The target is a LuxR family transcriptional regulator from Prolixibacteraceae.

Target sequence: MCKIAILEQFNLFGSGIKSILEDANQLDVVIQADSIDKLIAGKGMEKPDVVIFDIIHDDNSGMKVLKQISRSFSGVPVLLIVSNNYADCFEEYIRLGVKGFVFQNSSGKELVKAIKKLKEGEEYFASKVWDIFRSTIRARKASRINKQSNKLTEREVTVLKLFTKGMSYKEIGVNLNISPRTVETHKRNILAKLKIRTTADMIKYAYRNNILA

Starting minibinder sequence: MSDDELDDIEDDLLDVVEKQMKKNKSGGPGIYRAMQLMFRLADAIEDNDEDEFEDILEEFEDVLAKLQ

Modelled complex:
Amino acid sequence: MCKIAILEQFNLFGSGIKSILEDANQLDVVIQADSIDKLIAGKGMEKPDVVIFDIIHDDNSGMKVLKQISRSFSGVPVLLIVSNNYADCFEEYIRLGVKGFVFQNSSGKELVKAIKKLKEGEEYFASKVWDIFRSTIRARKASRINKQSNKLTEREVTVLKLFTKGMSYKEIGVNLNISPRTVETHKRNILAKLKIRTTADMIKYAYRNNILA
Amino acid sequence: MSDDELDDIEDDLLDVVEKQMKKNKSGGPGIYRAMQLMFRLADAIEDNDEDEFEDILEEFEDVLAKLQ
């Protein structure tokens, strides 16, 4: 019998989760709470095997609650239910040891499977978690690159010079042995670094600063 | 090691983790650890900590062996 605690702010959704789990074999909801204080108060004599947390606030307030769960239910895996837009705090959830992720639109079968995996000491990540993970890593890389240099790189200067010659994305790509999509990425980085919104202003900048082919 | 080489290694590892996650649909064993290592790798690159970067690569080899 797997004992489950549920922290879910929205009572209708929480009751739906409980109903789904109690229809499944070998699952028993021993705590249902709509606040962290009620979840902790329910800890009593029944230690759950898994804590389900629907983290409504993907920010410092939700993080604080997650940390309180971890302290109050030491050694108990957390299954985090997230909405489609919770990419910003994903890294922090992983660093805190969260090994279970599903979405608010996950099926009841997926929810049951995730709980059983966590009970066995395994991990469960709904398939869409990959998109969140990849986006998080790429955002960190983009931020790092911007902080390392506010100047145009040598490649960006070369690309800018070729634009001043009136070359197309394809022509520049052939010249530099890169794809036209990569040329477009360089142009976007140039515009961002110069704080300029148009190709015309970029070219004016090049002329004013004697960045010419 | 240059910044371009570190960035390339990061991209290569991200591609490997992506393939394993898609292959196993629900992540499979070791995906949590791989994601954790990717975040630590990003820290090591940002901090210019070459010793930590190399330690993370060693741990990644072990994790990737288990992801098969």

All structures and effects on binding were predicted by computer rather than measured.

## Round 1: M38F+E46T

In the starting binder, Met38 lay against the target's Phe133 and Ile137, while Glu46 formed a salt bridge with Arg140 and touched Arg144. Replacing both was predicted to be harmful, so the start remained the working design. The binder shifted, Phe38 met Ile137 and Arg140, and Thr46 made no lasting contact. The lost bridge or the bulkier ring could have been responsible.

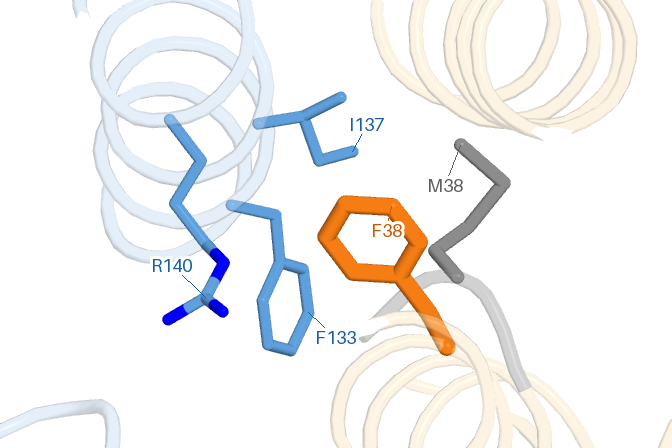
M38F with target Phe133, Ile137 and Arg140; close-ups show the old side chain gray, the new one orange and target residues blue. Throughout, dashed lines are the polar contacts of just the one model drawn; some don't hold up in repeat predictions, and the text doesn't count them.

## Round 2: E18Q+I45V

Binder Glu18 hydrogen-bonded to target Trp130 and paired with Arg134; Ile45 touched target Arg144. The changes were predicted to destabilize the complex greatly and were dropped. Val45 still reached Arg144, but neutral Gln18 merely rested on Trp130, suggesting that the missing charge mattered.

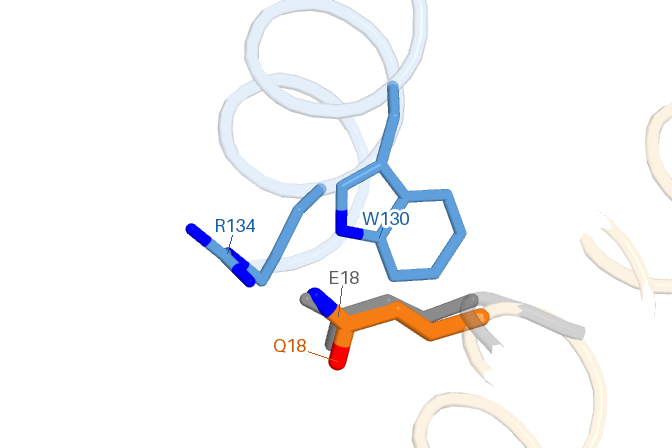
E18Q with target Trp130 and Arg134, the old binder overlaid on the new pose.

## Round 3: V17F+M21F

Binder Val17 only grazed target Trp130 and Phe133, and Met21 leaned on Trp130. This pair was predicted to be helpful and entered the working design. Phe17 packed against Trp130 and Phe133, and Phe21 against target Phe125, Ser127 and Trp130. Larger rings probably covered this aromatic surface better, though neither change was tested alone.

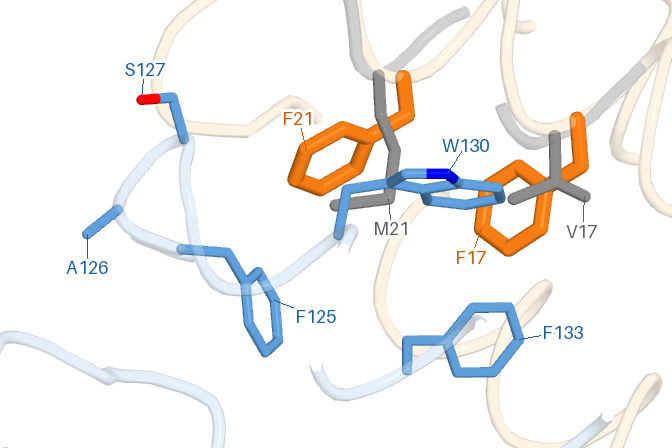
V17F+M21F with target Phe125, Ser127, Trp130 and Phe133.

## Round 4: F21Q+Y32F

Binder Phe21 covered that aromatic surface, while Tyr32 lay among target residues including Ile94, Lys99 and Phe125, hydrogen-bonding to Ile94's backbone. The changes were predicted to be harmless but offered no gain and were not kept. In a shifted pose, Gln21 touched Trp130 and hydrogen-bonded to target Arg134; Phe32 lost the Ile94 bond but reached target Phe101 and Phe133. Gains may have balanced losses.

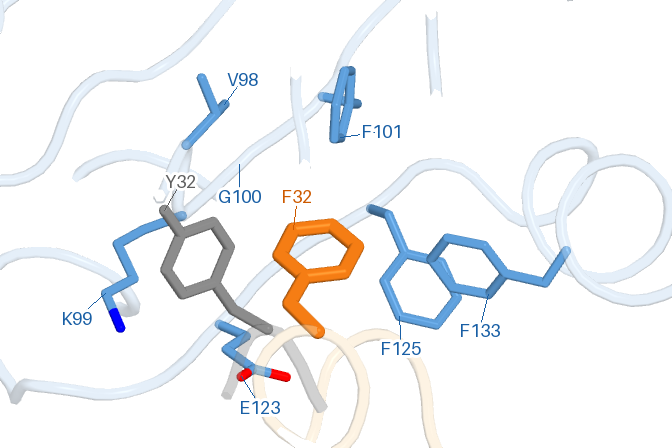
Y32F with target Lys99, Phe101, Phe125 and Phe133, the old binder overlaid on the new pose.

## Round 5: D7V+E46R

Binder Asp7 touched target Lys141 and paired with Arg144, as Glu46 did with Arg140. Strong destabilization was predicted, and both acids stayed. Val7 touched target Thr185 instead, and Arg46 placed a positive charge beside Arg140. Two lost salt bridges and added repulsion were the likely causes.

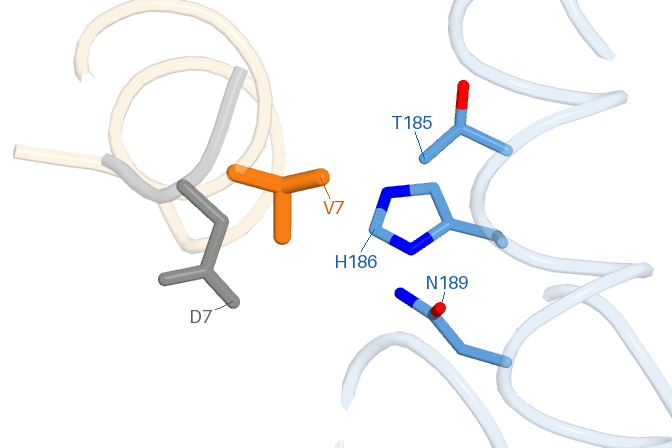
D7V with target Thr185, His186 and Asn189, the old binder overlaid on the new pose.

## Round 6: F21M+D43A

Binder Phe21 contacted target Phe125, Ser127 and Trp130; Asp43 bridged target Arg95 and Arg140, despite nearby Glu91. Predicted to be very harmful, the pair was discarded. Met21 retained only Trp130, and Ala43 scarcely reached Arg140. Removing an acid that served two arginines plausibly cost the most, although packing shrank too.

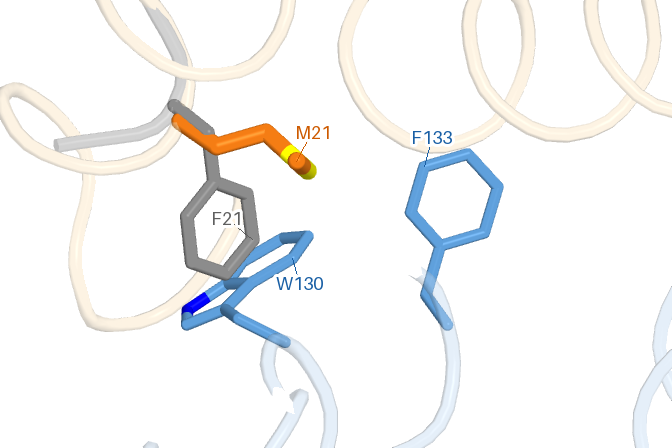
F21M with target Trp130 and Phe133, the old binder overlaid on the new pose.

## Round 7: S26G+P29K

In the binder's loop, Ser26 hydrogen-bonded to target Tyr124 and, backbone to backbone, to Phe125; Pro29 brushed target Glu123. The changes were predicted to stabilize the complex and were adopted. Gly26 kept only the Phe125 bond, Lys29 touched target Glu122, and binder Gly28 gained a backbone bond with Glu123. Adding glycine and removing proline both free the backbone, which perhaps let the loops align.

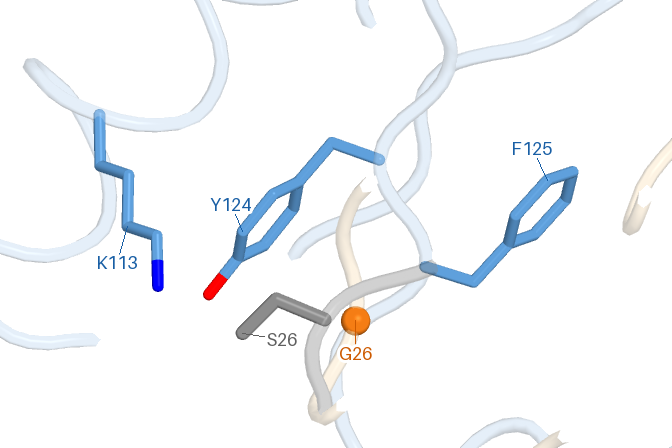
S26G with target Lys113, Tyr124 and Phe125.

## Round 8: E18D+I45L

Binder Glu18 still engaged target Trp130 and Arg134, and Ile45 rested on Arg144. This combination was predicted to be harmful and was set aside. Leu45 preserved its contact, while Asp18 hydrogen-bonded to Trp130 but lost the salt bridge. Aspartate has glutamate's charge but is one carbon shorter, so reach apparently mattered too.

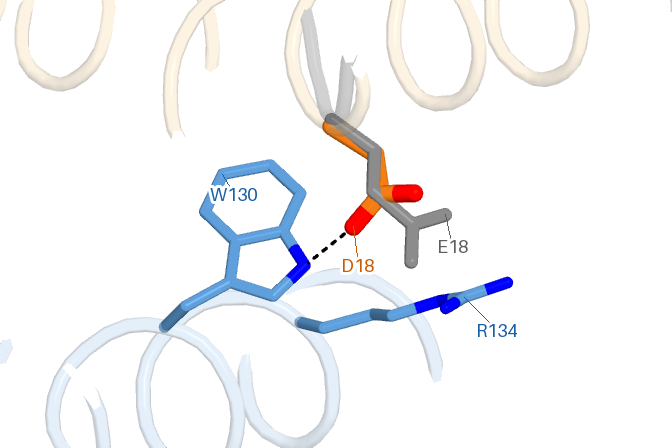
E18D with target Trp130 and Arg134, the old binder overlaid on the new pose.

## Round 9: G27Q+F60L

Binder Gly27 skimmed target Glu123 and Tyr124; Phe60, in the binder's third helix, had no consistent target partner. The pair was predicted to be helpful and joined the working design. Gln27 hydrogen-bonded to target Lys113 and lay against Tyr124, a plausible source of the gain. Leu60 stayed off the interface, but an indirect contribution remained possible.

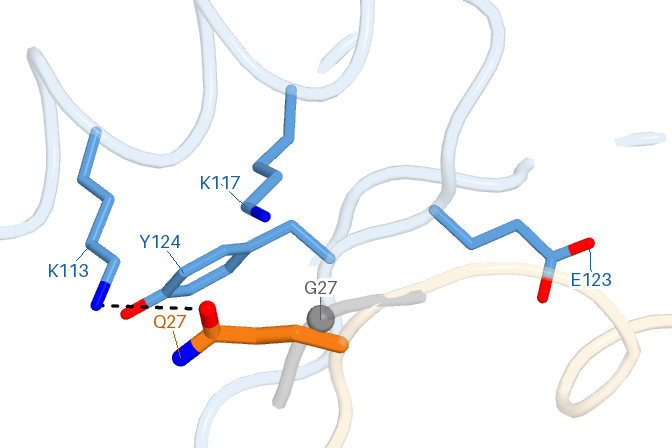
G27Q with target Lys113, Glu123 and Tyr124, the old binder overlaid on the new pose.

## Round 10: I31K+E46L

Binder Ile31 touched target Phe125 and bonded through its backbone to Glu123, while Glu46 paired with Arg140. The changes were predicted to destabilize the complex severely and were rejected. Lys31 kept both contacts, whereas Leu46 touched only Arg144. The missing bridge was again suspect, though a charge beside Phe125 may also have hurt.

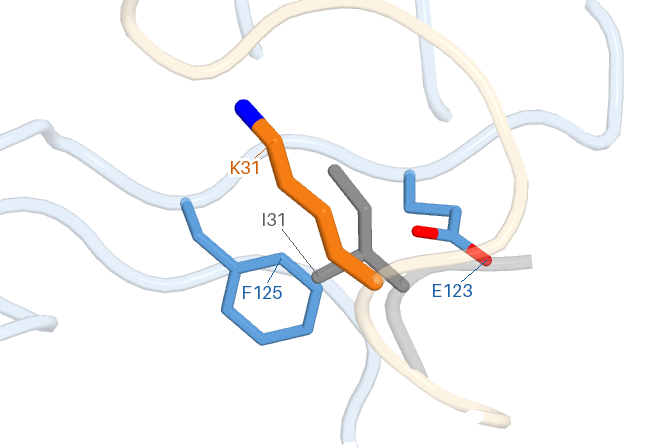
I31K with target Glu123 and Phe125.

## Round 11: D8E+D15P

Neither Asp8 nor Asp15, in the binder's first helix, steadily touched the target. Their replacement was predicted to be neutral, leaving the working design unchanged. Glu8 and Pro15 also lacked partners, which probably explained the tolerance, even though proline often disrupts helices.

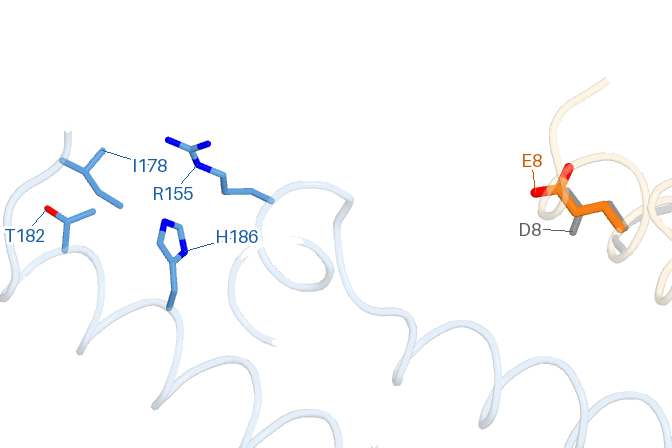
D8E with target Arg155, Ile178, Thr182 and His186.

## Round 12: G26Q+K29E

Binder Gly26 bonded to the backbone of target Phe125, and Lys29 lay against Glu122. This pair was predicted to be highly harmful and was abandoned. Gln26 reached target Tyr124, Ala126 and Ser127, but the backbone bonds from binder positions 26 and 28 vanished, and Glu29 hardly touched Glu123. Likely causes were the disrupted pairing and an acid near two target glutamates.

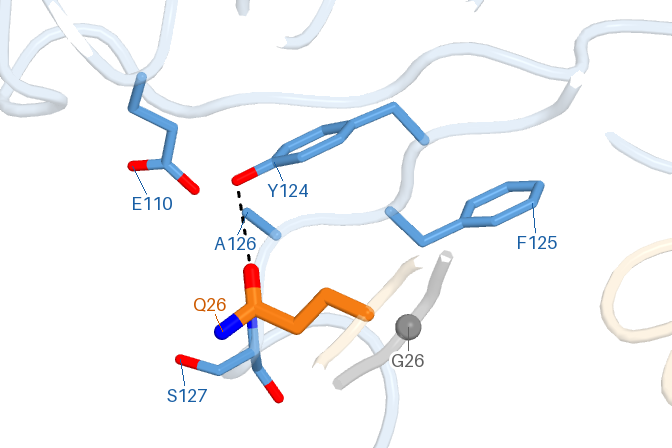
G26Q with target Tyr124, Phe125, Ala126 and Ser127, the old binder overlaid on the new pose.

## Round 13: D11G+D15L

Binder Asp11 formed a salt bridge with target Lys141; Asp15 had no regular partner. The changes were predicted to be harmless, without benefit, and were not retained. Neither new residue held a target contact, suggesting that this bridge was dispensable.

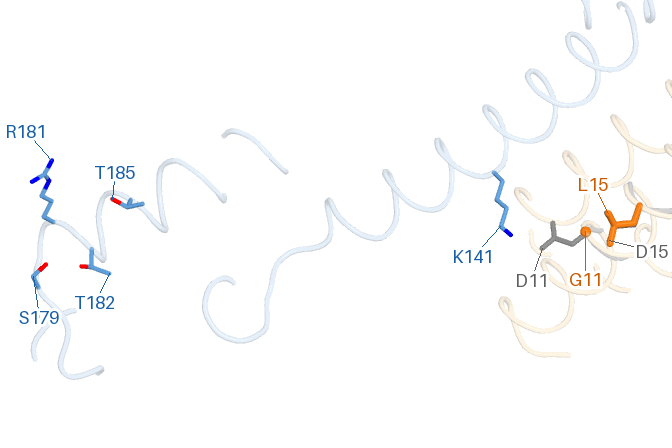
D11G+D15L with target Lys141, Arg181, Thr182 and Thr185.

## Round 14: F21M+Y32K

Binder Phe21 and Tyr32 both packed broadly around target Phe125, with Tyr32 also bonding to Ile94's backbone. Predicted stability was about the same, so the working design stood. Met21 touched only Trp130, and Lys32 kept only target Gly97 and a backbone bond to Glu123. Binder Gln36 took over the Ile94 bond, possibly compensating. The tolerance of Met21 pointed toward D43A as the main problem in round 6.

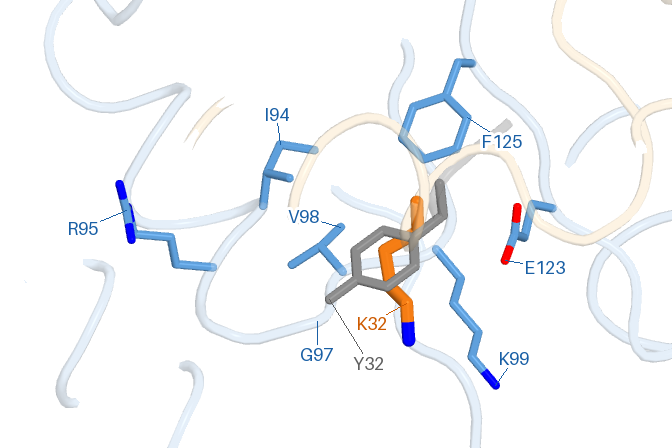
Y32K with target Ile94, Gly97, Glu123 and Phe125.

## Round 15: D4E+Y32T

Binder Asp4 had no stable contact, whereas Tyr32 touched target Ile94, Gly97, Lys99, Glu123 and Phe125. The pair was predicted to be neutral and was not carried forward. Glu4 remained unengaged, Thr32 hydrogen-bonded to target Glu123 and Val98's backbone, and binder Gln36 again reached Ile94. These polar contacts may have offset the lost ring.

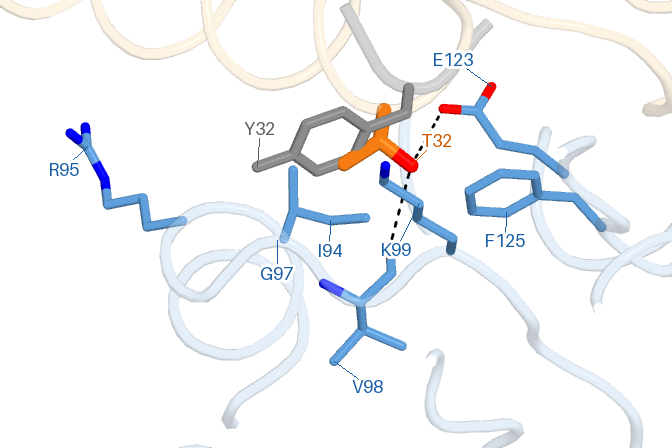
Y32T with target Ile94, Gly97, Val98 and Glu123.

## What the predictions favor

The best design came from round 9, carried V17F+M21F+S26G+G27Q+P29K+F60L, and was predicted to form a far more stable complex than the start.

Final sequence: MSDDELDDIEDDLLDVFEKQFKKNKGQGKGIYRAMQLMFRLADAIEDNDEDEFEDILEELEDVLAKLQ

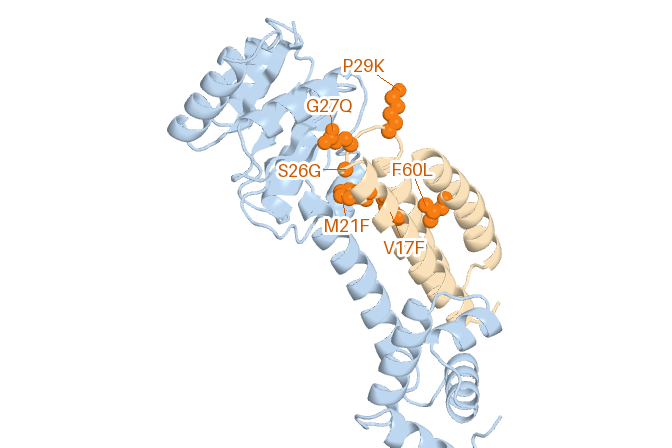
The final complex, with the target pale blue, the binder pale orange and side chains that differ from the start as orange spheres.

Because changes came in pairs, preferences at single positions are inferences. The predictions favor hydrophobic cover for target Phe125, Trp130 and Phe133, supplied by binder Leu14, Phe17, Phe21 and Ile31. Binder Met35 and Phe39 extended that cover to target Phe90 and Ile94 but were never varied. Positions 21 and 32 accepted alternatives when other contacts formed.

In the binder's loop, the predictions favor Gly26 and Gly28 pairing with the target backbone, a polar Gln27 reaching target Lys113, and Lys29 beside target Glu122. They also favor binder acids facing target arginines: Glu18, with its full length, for Arg134, Asp43 for Arg95 and Arg140, and Glu46 for Arg140, probably along with Asp7 for Arg144. They argue against removing those acids, placing positive charge beside Arg140, or combining a larger residue at binder position 26 with an acid at 29.